Mutating a nanobody against a gamma-glutamylcyclotransferase family protein

A surface that mixes oily and polar groups poses a chemical problem: covering the oily parts releases water favorably, but each polar group buried with them needs a new hydrogen-bond partner. The site considered here, on a gamma-glutamylcyclotransferase family protein from Rubinisphaera, was such a mixture, built from strands and neighboring loops. The binder was a nanobody (VHH). All structures and effects on binding were computed, not measured.

Target sequence: MADATTEYLFVYGTLKRGFCREIALSGQHFVAEVATQPEFHLVDCGSYPGLMRQQPGRSIRGELFAIQPRLWNKLDKIEGTDIGLYRRIPVQLLAPYDNLVVQTYEYLGNPASLRDCGDCWTKQKSG

Starting nanobody: DVQLQASGGGSVQAGGSLRLSCVASQNISGFPRLGWYRQVPGSQRERVALILGDFIDYAGSVEGRFTISRDNAKNSIYLQMNNLKPEDSAVYYCRAANEGSYWGQGTQVTVSS

Structure prediction before any mutation:
């Protein structure tokens, strides 16, 4: 909406600072290292992770960014939302970032053969 | 167990200015989230201005007219409100959050046309 100048994104994989797609967030504001409420699990998709809802779930560690709303179109393309690889969802974070309106990308692939990454994805590509 | 005391509200004519203050009972330098919110009767409390670490975010309706700031030495949060409009009339609440969330008691701002 034209009234909003900032929206919030939780990232947990290749978009994180120091990870292979970090430049997609170039010029946006890193706020903090954060974690989700315990309603997810994280699967290893090879070169990128997938966040998926799970009950009971775990808190997933990641990063909170303040972004310009127009960036969503670029991020959606990177995440393949038009082909159903990921979809944007709201996510609840732990305090003190609870009750902040935050979105993230939920993996929509089949998890059946994929390994659990625990609470944090750490596969960093060297520069 | 942090208490916040809000003050500085009052009545002004449209175009006027007010400065709201919020004093915390302890050092706010460790608070990663500070803000001002407002509420009119019958509506949900809405965010006005937010400090998240180094980042400051304003509601679109107040951007350019309101300025949030902090003074860690005085354990205080401020909201400078310029060019006030009748639509800005509300009870204004300060908030500080770390692992807990703490709210001030509110201060009334009334802007007449």
């Amino acid at each position: 909406m034209a009234d909003a100048t900032t929206e919030y994104l939780f990232v947990y994989g290749t978009l994180k600072r120091g990870f292979c797609r970090e430049i997609a967030l170039s010029g946006q504001h890193f706020v903090a290292e954060v974690a989700t409420q315990p309603e997810f699990h994280l699967v290893d998709c090879g070169s990128y992770p997938g966040l998926m809802r799970q009950q009971p779930g775990r808190s997933i560690r990641g990063e909170l960014f303040a972004i310009q709303p127009r960036l969503w179109n670029k991020l959606d393309k990177i995440e393949g939302t038009d082909i159903g690889l990921y979809r944007r969802i709201p996510v609840q974070l732990l305090a003190p970032y609870d009750n902040l309106v935050v979105q993230t990308y939920e993996y929509l692939g089949n998890p059946a053969s994929l390994r659990d990454c625990g609470d944090c994805w750490t596969k960093q590509k060297s520069g | 167990d942090v208490q916040l005391q809000a003050s500085g509200g009052g009545s002004v004519q449209a175009g006027g200015s007010l400065r709201l203050s919020c004093v915390a009972s302890q050092n706010i330098s460790g608070f990663p989230r500070l803000g001002w919110y407002r509420q009119v009767p019958g509506s949900q409390r809405e965010r006005v201005a937010l400090i998240l670490g180094d980042f400051i975010d304003y509601a679109g309706s107040v951007e350019g007219r309101f300025t949030i700031s902090r003074d860690n030495a005085k354990n205080s949060i401020y909201l400078q409100m310029n060019n006030l409009k009748p639509e800005d009339s509300a009870v204004y609440y300060c908030r500080a959050a770390n692992e807990g969330s703490y709210w001030g008691q509110g201060t009334q701002v009334t802007v007449s046309s």

Residues were numbered sequentially along each chain, without an antibody numbering scheme. In the starting model, the nanobody's CDR1 met a target loop: Pro32 and Arg33 rested against target Pro96, and Arg33 hydrogen-bonded to the backbone of target Pro96 and Asp98. In CDR2, Leu52 lay against target Tyr8, Val31 and Tyr97, Phe55 covered target Thr6, His29 and Ala66, and Asp57 touched target Thr6 and hydrogen-bonded to target Tyr8. Each mutant was made from, and compared with, the best design so far, called the baseline. All mutations were in the nanobody.

1. The mutant p.Pro32Leu + p.Leu52Val + p.Phe55Leu was predicted to bind far worse than the starting design. It could not be placed reliably on the target, so its contacts were unknown. Shortening Leu52 and removing the Phe55 ring may have left the target's strands poorly covered, while replacing the rigid Pro32 may have loosened CDR1. The baseline stayed.

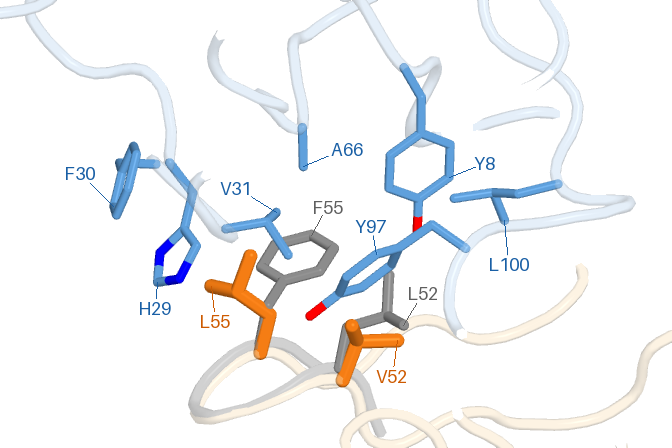
The p.Leu52Val and p.Phe55Leu mutations laid onto the earlier pose near target Tyr8, His29, Val31 and Tyr97, with old side chains gray, new ones orange and target residues blue. Throughout, dashed lines are the polar contacts of just the one model drawn; the description keeps to bonds found in a majority of the models.

2. With p.Arg33Leu + p.Ile56Arg + p.Glu99Arg, predicted affinity was essentially unchanged, and the baseline was kept. Leu33 still leaned on target Pro96 but could not hydrogen-bond as arginine had. Other nanobody residues possibly compensated: Arg95 bonded to the backbone of target Pro96, Ala97 settled against that proline, and Tyr37 met target Asn99. Before and after, position 56 had no lasting contact and position 99 only grazed target Ala95.

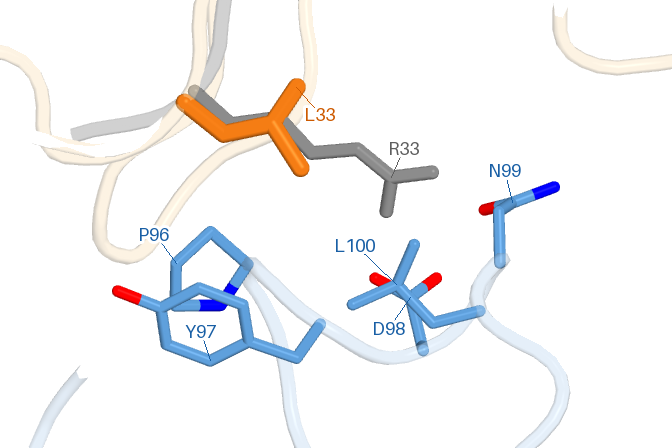
The p.Arg33Leu mutation beside the target loop from Pro96 to Leu100.

3. On its own, p.Ser101Val was predicted to destabilize the complex severely and was dropped. Ser101, in CDR3, had made no steady contact with the target, yet the mutant had no dependable binding pose. The contacts did not explain this result.

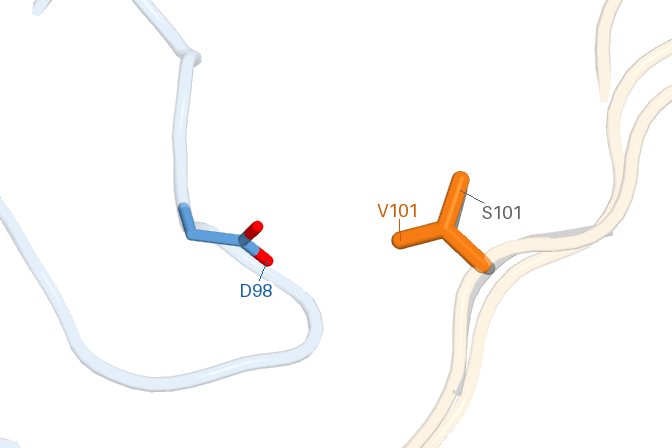
The p.Ser101Val mutation laid onto the earlier pose near target Asp98.

4. Combining p.Arg33Asn + p.Asp54Pro + p.Phe55His gave what was expected to be a much weaker binder, and the baseline stood. No trustworthy pose emerged. Asparagine may have been too short to reach the target backbone as Arg33 had, and histidine offered a more polar ring than Phe55. Asp54 had only brushed target His29, but a proline there could have bent CDR2.

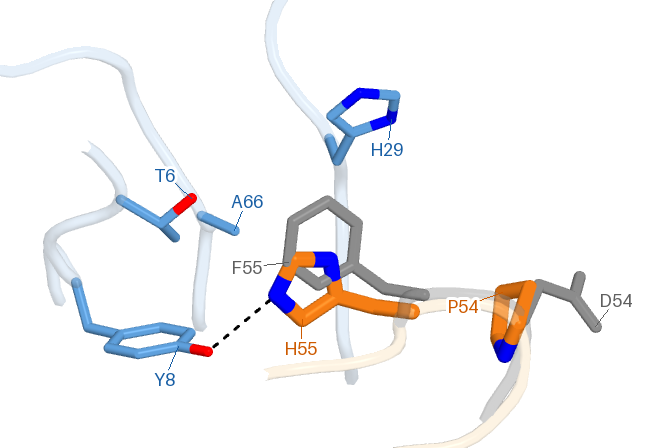
The p.Phe55His and p.Asp54Pro mutations near target Thr6, Tyr8, His29 and Ala66.

5. Predicted affinity decreased with p.Arg33Val + p.Phe55Thr + p.Asn98Val, which was also set aside. Its placement was uncertain. Small, branched side chains had replaced the hydrogen-bonding Arg33 and the broad Phe55, and either loss could have mattered. Asn98, in CDR3, had only skimmed target Ala95 and Pro96.

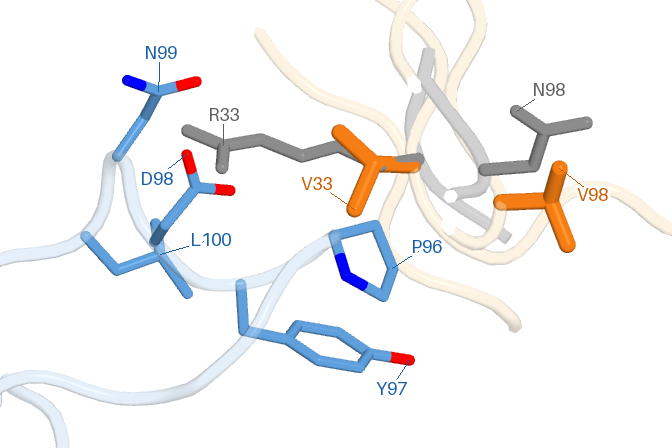
The p.Arg33Val and p.Asn98Val mutations beside target Pro96 through Leu100.

6. The single mutation p.Gly53Asn was predicted to boost binding, and this mutant became the baseline. Gly53, in CDR2, had made no stable contact, whereas Asn53 hydrogen-bonded to the backbone of target Val31 and to target Tyr97. Nanobody Phe55 also gained contact with target Tyr8. An amide can both donate and accept hydrogen bonds, which probably suited the polar groups bordering this oily patch.

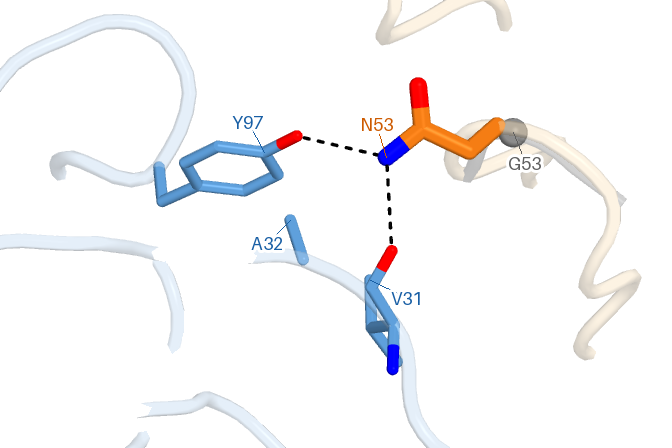
The p.Gly53Asn mutation with target Val31, Ala32 and Tyr97.

7. Made on the baseline that now carried Asn53, p.Ser101Val was again predicted to bind far worse and was discarded. Ser101 still had no persistent partner on the target, and the valine mutant again lacked a credible pose, so no particular lost contact accounted for the drop.

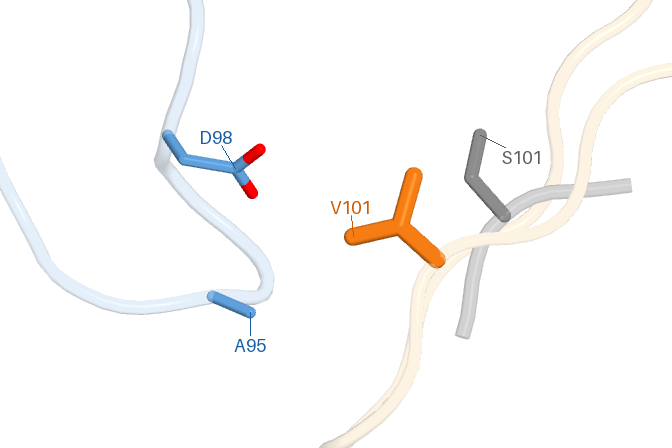
The p.Ser101Val mutation near target Ala95 and Asp98.

8. For p.Phe55Ile, predicted affinity decreased sharply, leaving the baseline in place. Phe55 had spanned target Thr6, Tyr8, His29 and Ala66, and with isoleucine the nanobody could not be positioned with confidence. Since both side chains are hydrophobic and nothing else was mutated, the site seemed to need the size or flatness of the ring as well.

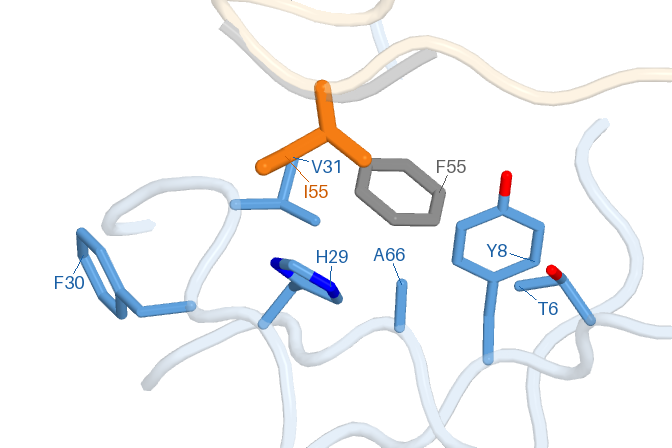
The p.Phe55Ile mutation laid onto the earlier pose among target Thr6, Tyr8, His29 and Ala66.

9. The mutant p.Pro32Phe + p.Asn53Ile + p.Ala59Ile was expected to be a far weaker binder and was not kept. It gave no reliable complex. Isoleucine could not reproduce the Asn53 side-chain bonds to target Val31 and Tyr97, and phenylalanine may have been too bulky where Pro32 had met target Pro96. Ala59 had made no regular contact.

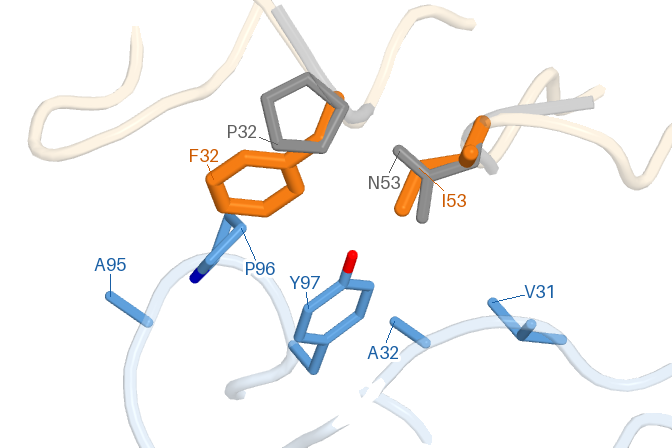
The p.Pro32Phe and p.Asn53Ile mutations laid onto the earlier pose near target Val31, Pro96 and Tyr97.

10. Together, p.Arg33Gln + p.Arg95Leu + p.Glu99Arg were predicted to stabilize the complex, and all were carried into the new baseline. Gln33 kept the hydrogen bond to the backbone of target Pro96, though not the one to Asp98. In CDR3, Leu95 lightly touched target Asn99, where Arg95 had made no steady contact, and position 99 still grazed target Ala95. Nanobody Arg47 now bonded to the backbone of target Thr6, Ala97 lay against target Pro96, and Ser101 bonded to target Asp98, while Phe55 lost target Tyr8. Removing the neighboring arginines may have let the nanobody sit closer, but no single mutation could be credited.

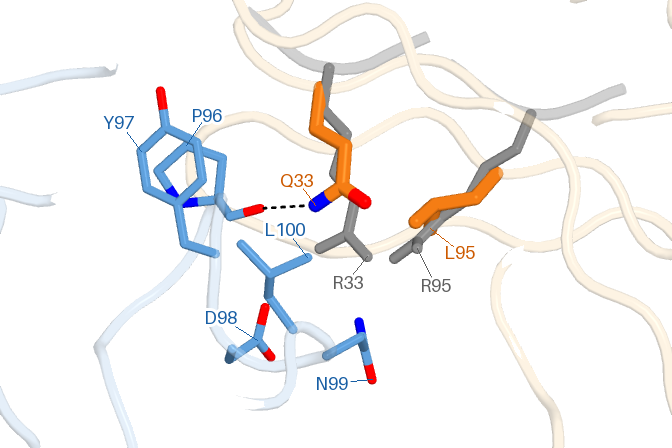
The p.Arg33Gln and p.Arg95Leu mutations facing target Pro96 through Leu100.

11. In this background, p.Ser101Val increased predicted affinity, and the mutant became the baseline. Ser101 had been hydrogen-bonded to target Asp98 and Asn99; Val101 instead nestled against Asn99. Nanobody Gln33 and Tyr37 gained hydrogen bonds to that same asparagine, and the Gly60 backbone bonded to target Thr5, although Asp54 lost a bond to target His29. The mutation that had been so damaging in mutants 3 and 7 apparently helped only once position 101 lay against the target loop, with polar neighbors able to take over bonding to Asn99.

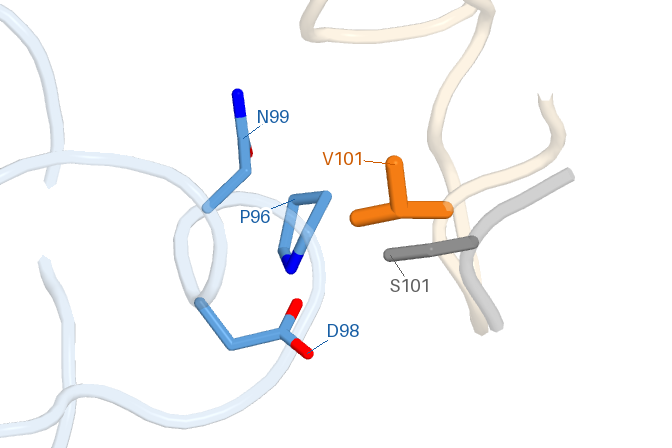
The p.Ser101Val mutation with target Pro96, Asp98 and Asn99.

12. The combination p.Gln33Leu + p.Asn53Gly + p.Asn98Val was predicted to diminish binding greatly, so the baseline held. Leu33 merely brushed target Pro96, and Gly53 lost hold of target Val31 and Tyr97. Position 98 remained marginal. Nanobody Tyr37 and Val101 let go of target Asn99 and Gly60 of target Thr5, with only a new contact between nanobody Glu63 and target Ala4 in return. Losing the amides at 33 and 53 was the likely cause.

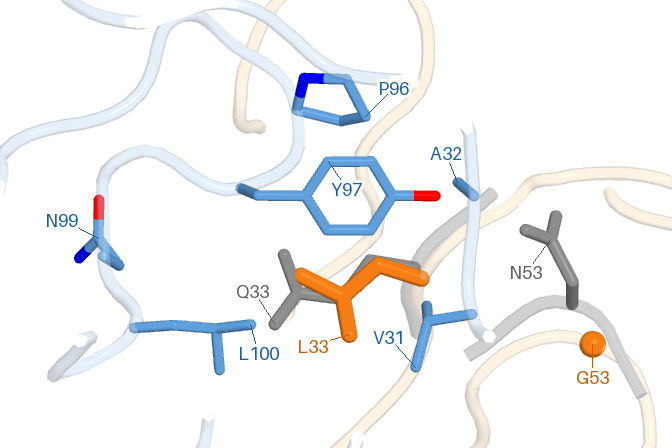
The p.Gln33Leu and p.Asn53Gly mutations near target Val31, Pro96, Tyr97 and Asn99.

13. The conservative p.Arg99Lys was predicted to bind about as well as the baseline, which was retained. Lysine, like arginine, made only glancing contact with target Ala95. This CDR3 position sat at the rim of the interface, where the shape of a positively charged side chain seemed to matter little.

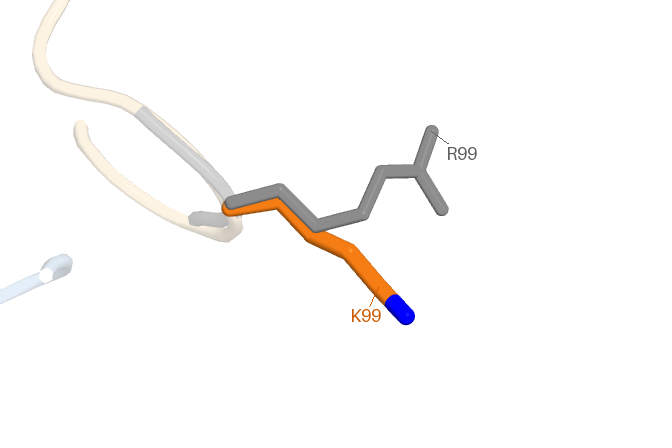
The p.Arg99Lys mutation, with no target residue close enough to be drawn.

14. A large decrease in predicted affinity followed p.Leu52Gln + p.Asn53Asp + p.Phe55Leu, and the mutant was rejected. Its pose could not be established. Glutamine put a polar group where Leu52 had met target Tyr8, Val31 and Tyr97, aspartate lacked the hydrogen-bond donor of Asn53, and leucine lacked the ring of Phe55. Any of these could have undone the grip of CDR2.

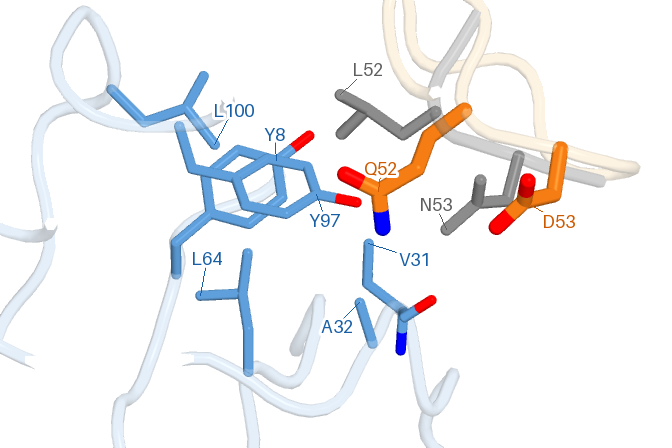
The p.Leu52Gln and p.Asn53Asp mutations laid onto the earlier pose near target Tyr8, Val31 and Tyr97.

15. With p.Asn53Lys + p.Ala97Ile + p.Gly100Phe, the nanobody was expected to be a much weaker binder, and the baseline remained. Lys53 only skimmed target Val31, Ala32 and Tyr97, without the asparagine's hydrogen bonds. In CDR3, Ile97 still met target Pro96, while Phe100 lost the faint contact of glycine with target Ala95. The pose shifted, parting nanobody Arg47 and Asp57 from their bonds to target Thr6, and Leu52 from target Tyr97. The added bulk may have displaced the nanobody.

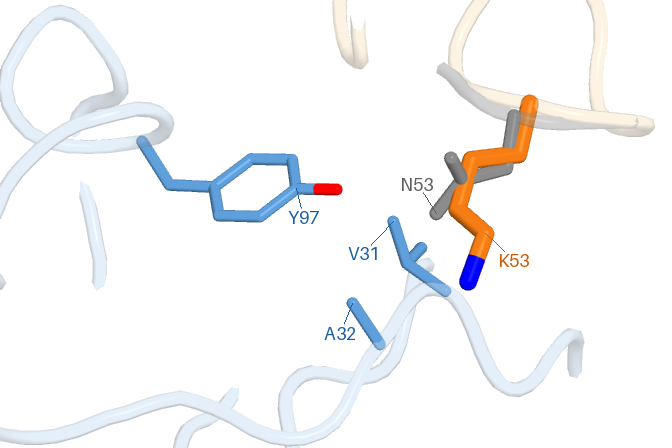
The p.Asn53Lys mutation beside target Val31, Ala32 and Tyr97.

16. Alone, p.Gln33Leu was predicted to destabilize the complex markedly and was not adopted. Leu33 lay against target Tyr97 in place of bonding to the Pro96 backbone and Asn99. Nanobody Tyr37 and Val101 also lost target Asn99, and Gly60 lost target Thr5. Leucine had been tolerated in mutant 2, but there nanobody Arg95 had bonded to the Pro96 backbone. This baseline had Leu95, so it probably depended more on Gln33.

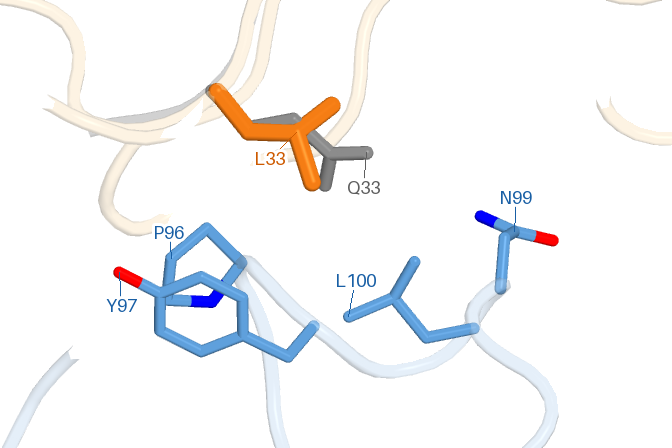
The p.Gln33Leu mutation among target Pro96, Tyr97, Asn99 and Leu100.

17. The mutant p.Asn53Gln + p.Leu95Asp + p.Asn98Asp was predicted to bind far worse, so the baseline was unchanged. The longer Gln53 still bonded to target Tyr97 but missed the Val31 backbone. The new aspartates made only slight contacts, yet nanobody Gln33 lost its bonds to target Pro96 and Asn99, and Tyr37 its bond to Asn99. Nanobody Leu52 gained target Leu100. Negative charge near a loop carrying target Asp98 may have been unwelcome, though its share of the effect was not isolated.

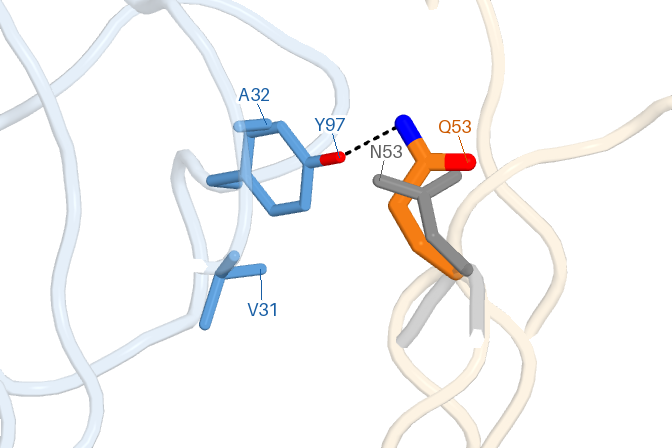
The p.Asn53Gln mutation with target Val31, Ala32 and Tyr97.

18. Predicted affinity decreased steeply with p.Gln33His, which was left behind. His33 preserved the bond to the backbone of target Pro96 and pressed against Pro96 and Leu100, while nanobody Leu52 reached target Leu100 and Asp54 bonded to target His29. However, position 33, Tyr37 and Val101 all lost their hold on target Asn99, and Gly60 its bond to target Thr5. As in mutant 16, extra packing apparently could not replace the network around Asn99.

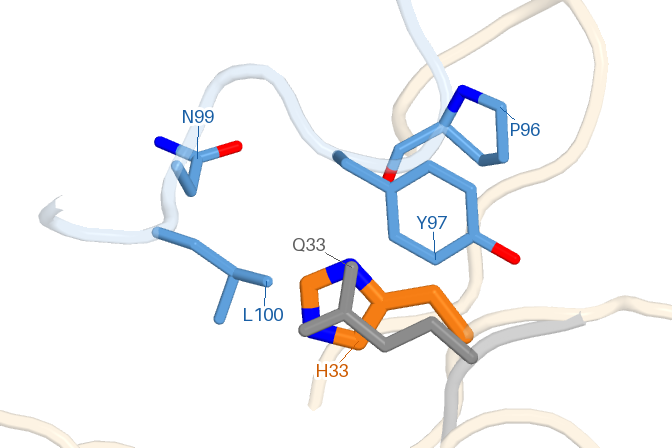
The p.Gln33His mutation among target Pro96, Tyr97, Asn99 and Leu100.

19. The mutation p.Phe55Glu was predicted to diminish binding drastically, and the baseline was kept. No convincing pose was found. Glutamate removed the ring that had covered target Thr6, His29 and Ala66 and introduced a charge that would be costly to bury, consistent with a need for a broad nonpolar face here.

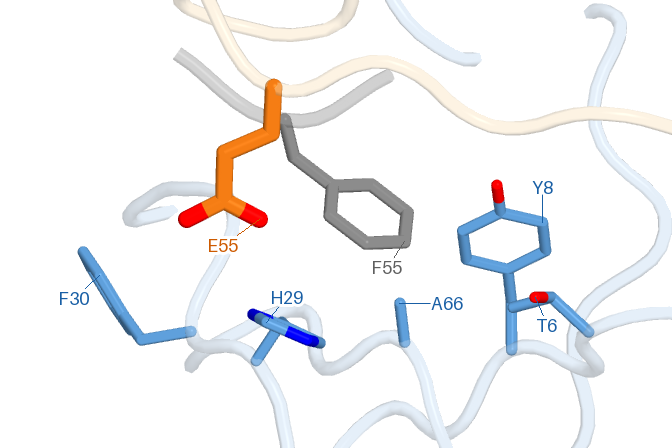
The p.Phe55Glu mutation laid onto the earlier pose near target Thr6, Tyr8, His29 and Ala66.

The best design overall was mutant 11, carrying p.Arg33Gln + p.Gly53Asn + p.Arg95Leu + p.Glu99Arg + p.Ser101Val. It was predicted to bind far better than the starting nanobody, and its interface was modelled with confidence.

Final nanobody: DVQLQASGGGSVQAGGSLRLSCVASQNISGFPQLGWYRQVPGSQRERVALILNDFIDYAGSVEGRFTISRDNAKNSIYLQMNNLKPEDSAVYYCLAANRGVYWGQGTQVTVSS

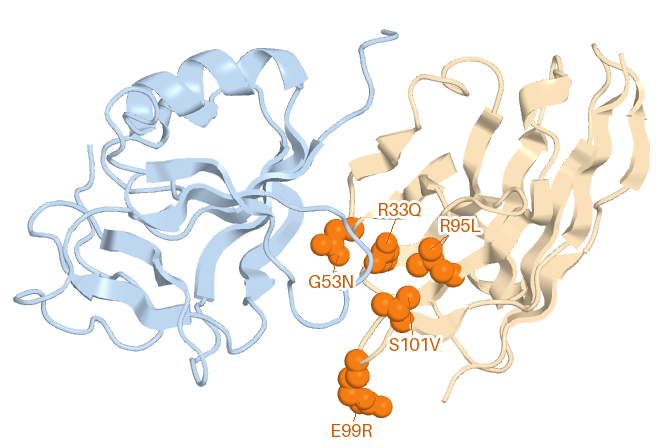
The whole final complex, with the target pale blue, the nanobody pale orange and side chains that differ from the start as orange spheres.

On the target's strands, the predictions favored a nonpolar CDR2 surface with a short amide beside it. Nanobody Phe55 covered target Thr6, His29 and Ala66, and every mutant that replaced it was predicted to bind worse. Leu52 covered target Tyr8, Val31 and Tyr97, though it was never mutated alone. Asn53 linked the backbone of target Val31 to Tyr97. Nanobody Arg47, Asp57 and the Gly60 backbone added hydrogen bonds to target Thr5, Thr6 and Tyr8.

At the target's Pro96 to Asn99 loop, the predictions favored hydrogen-bonding side chains flanked by compact nonpolar ones. Nanobody Gln33 bonded to the Pro96 backbone and shared target Asn99 with Tyr37, while Pro32 and Ala97 lay against Pro96. Val101 was favored only after the mutations at 33, 95 and 99 were in place, and position 99 accepted arginine or lysine. The predictions argued against giving up the ring at 55, against leucine or histidine in place of Gln33, and, less firmly because other mutations came along, against replacing Asn53 or adding bulk or negative charge to CDR3.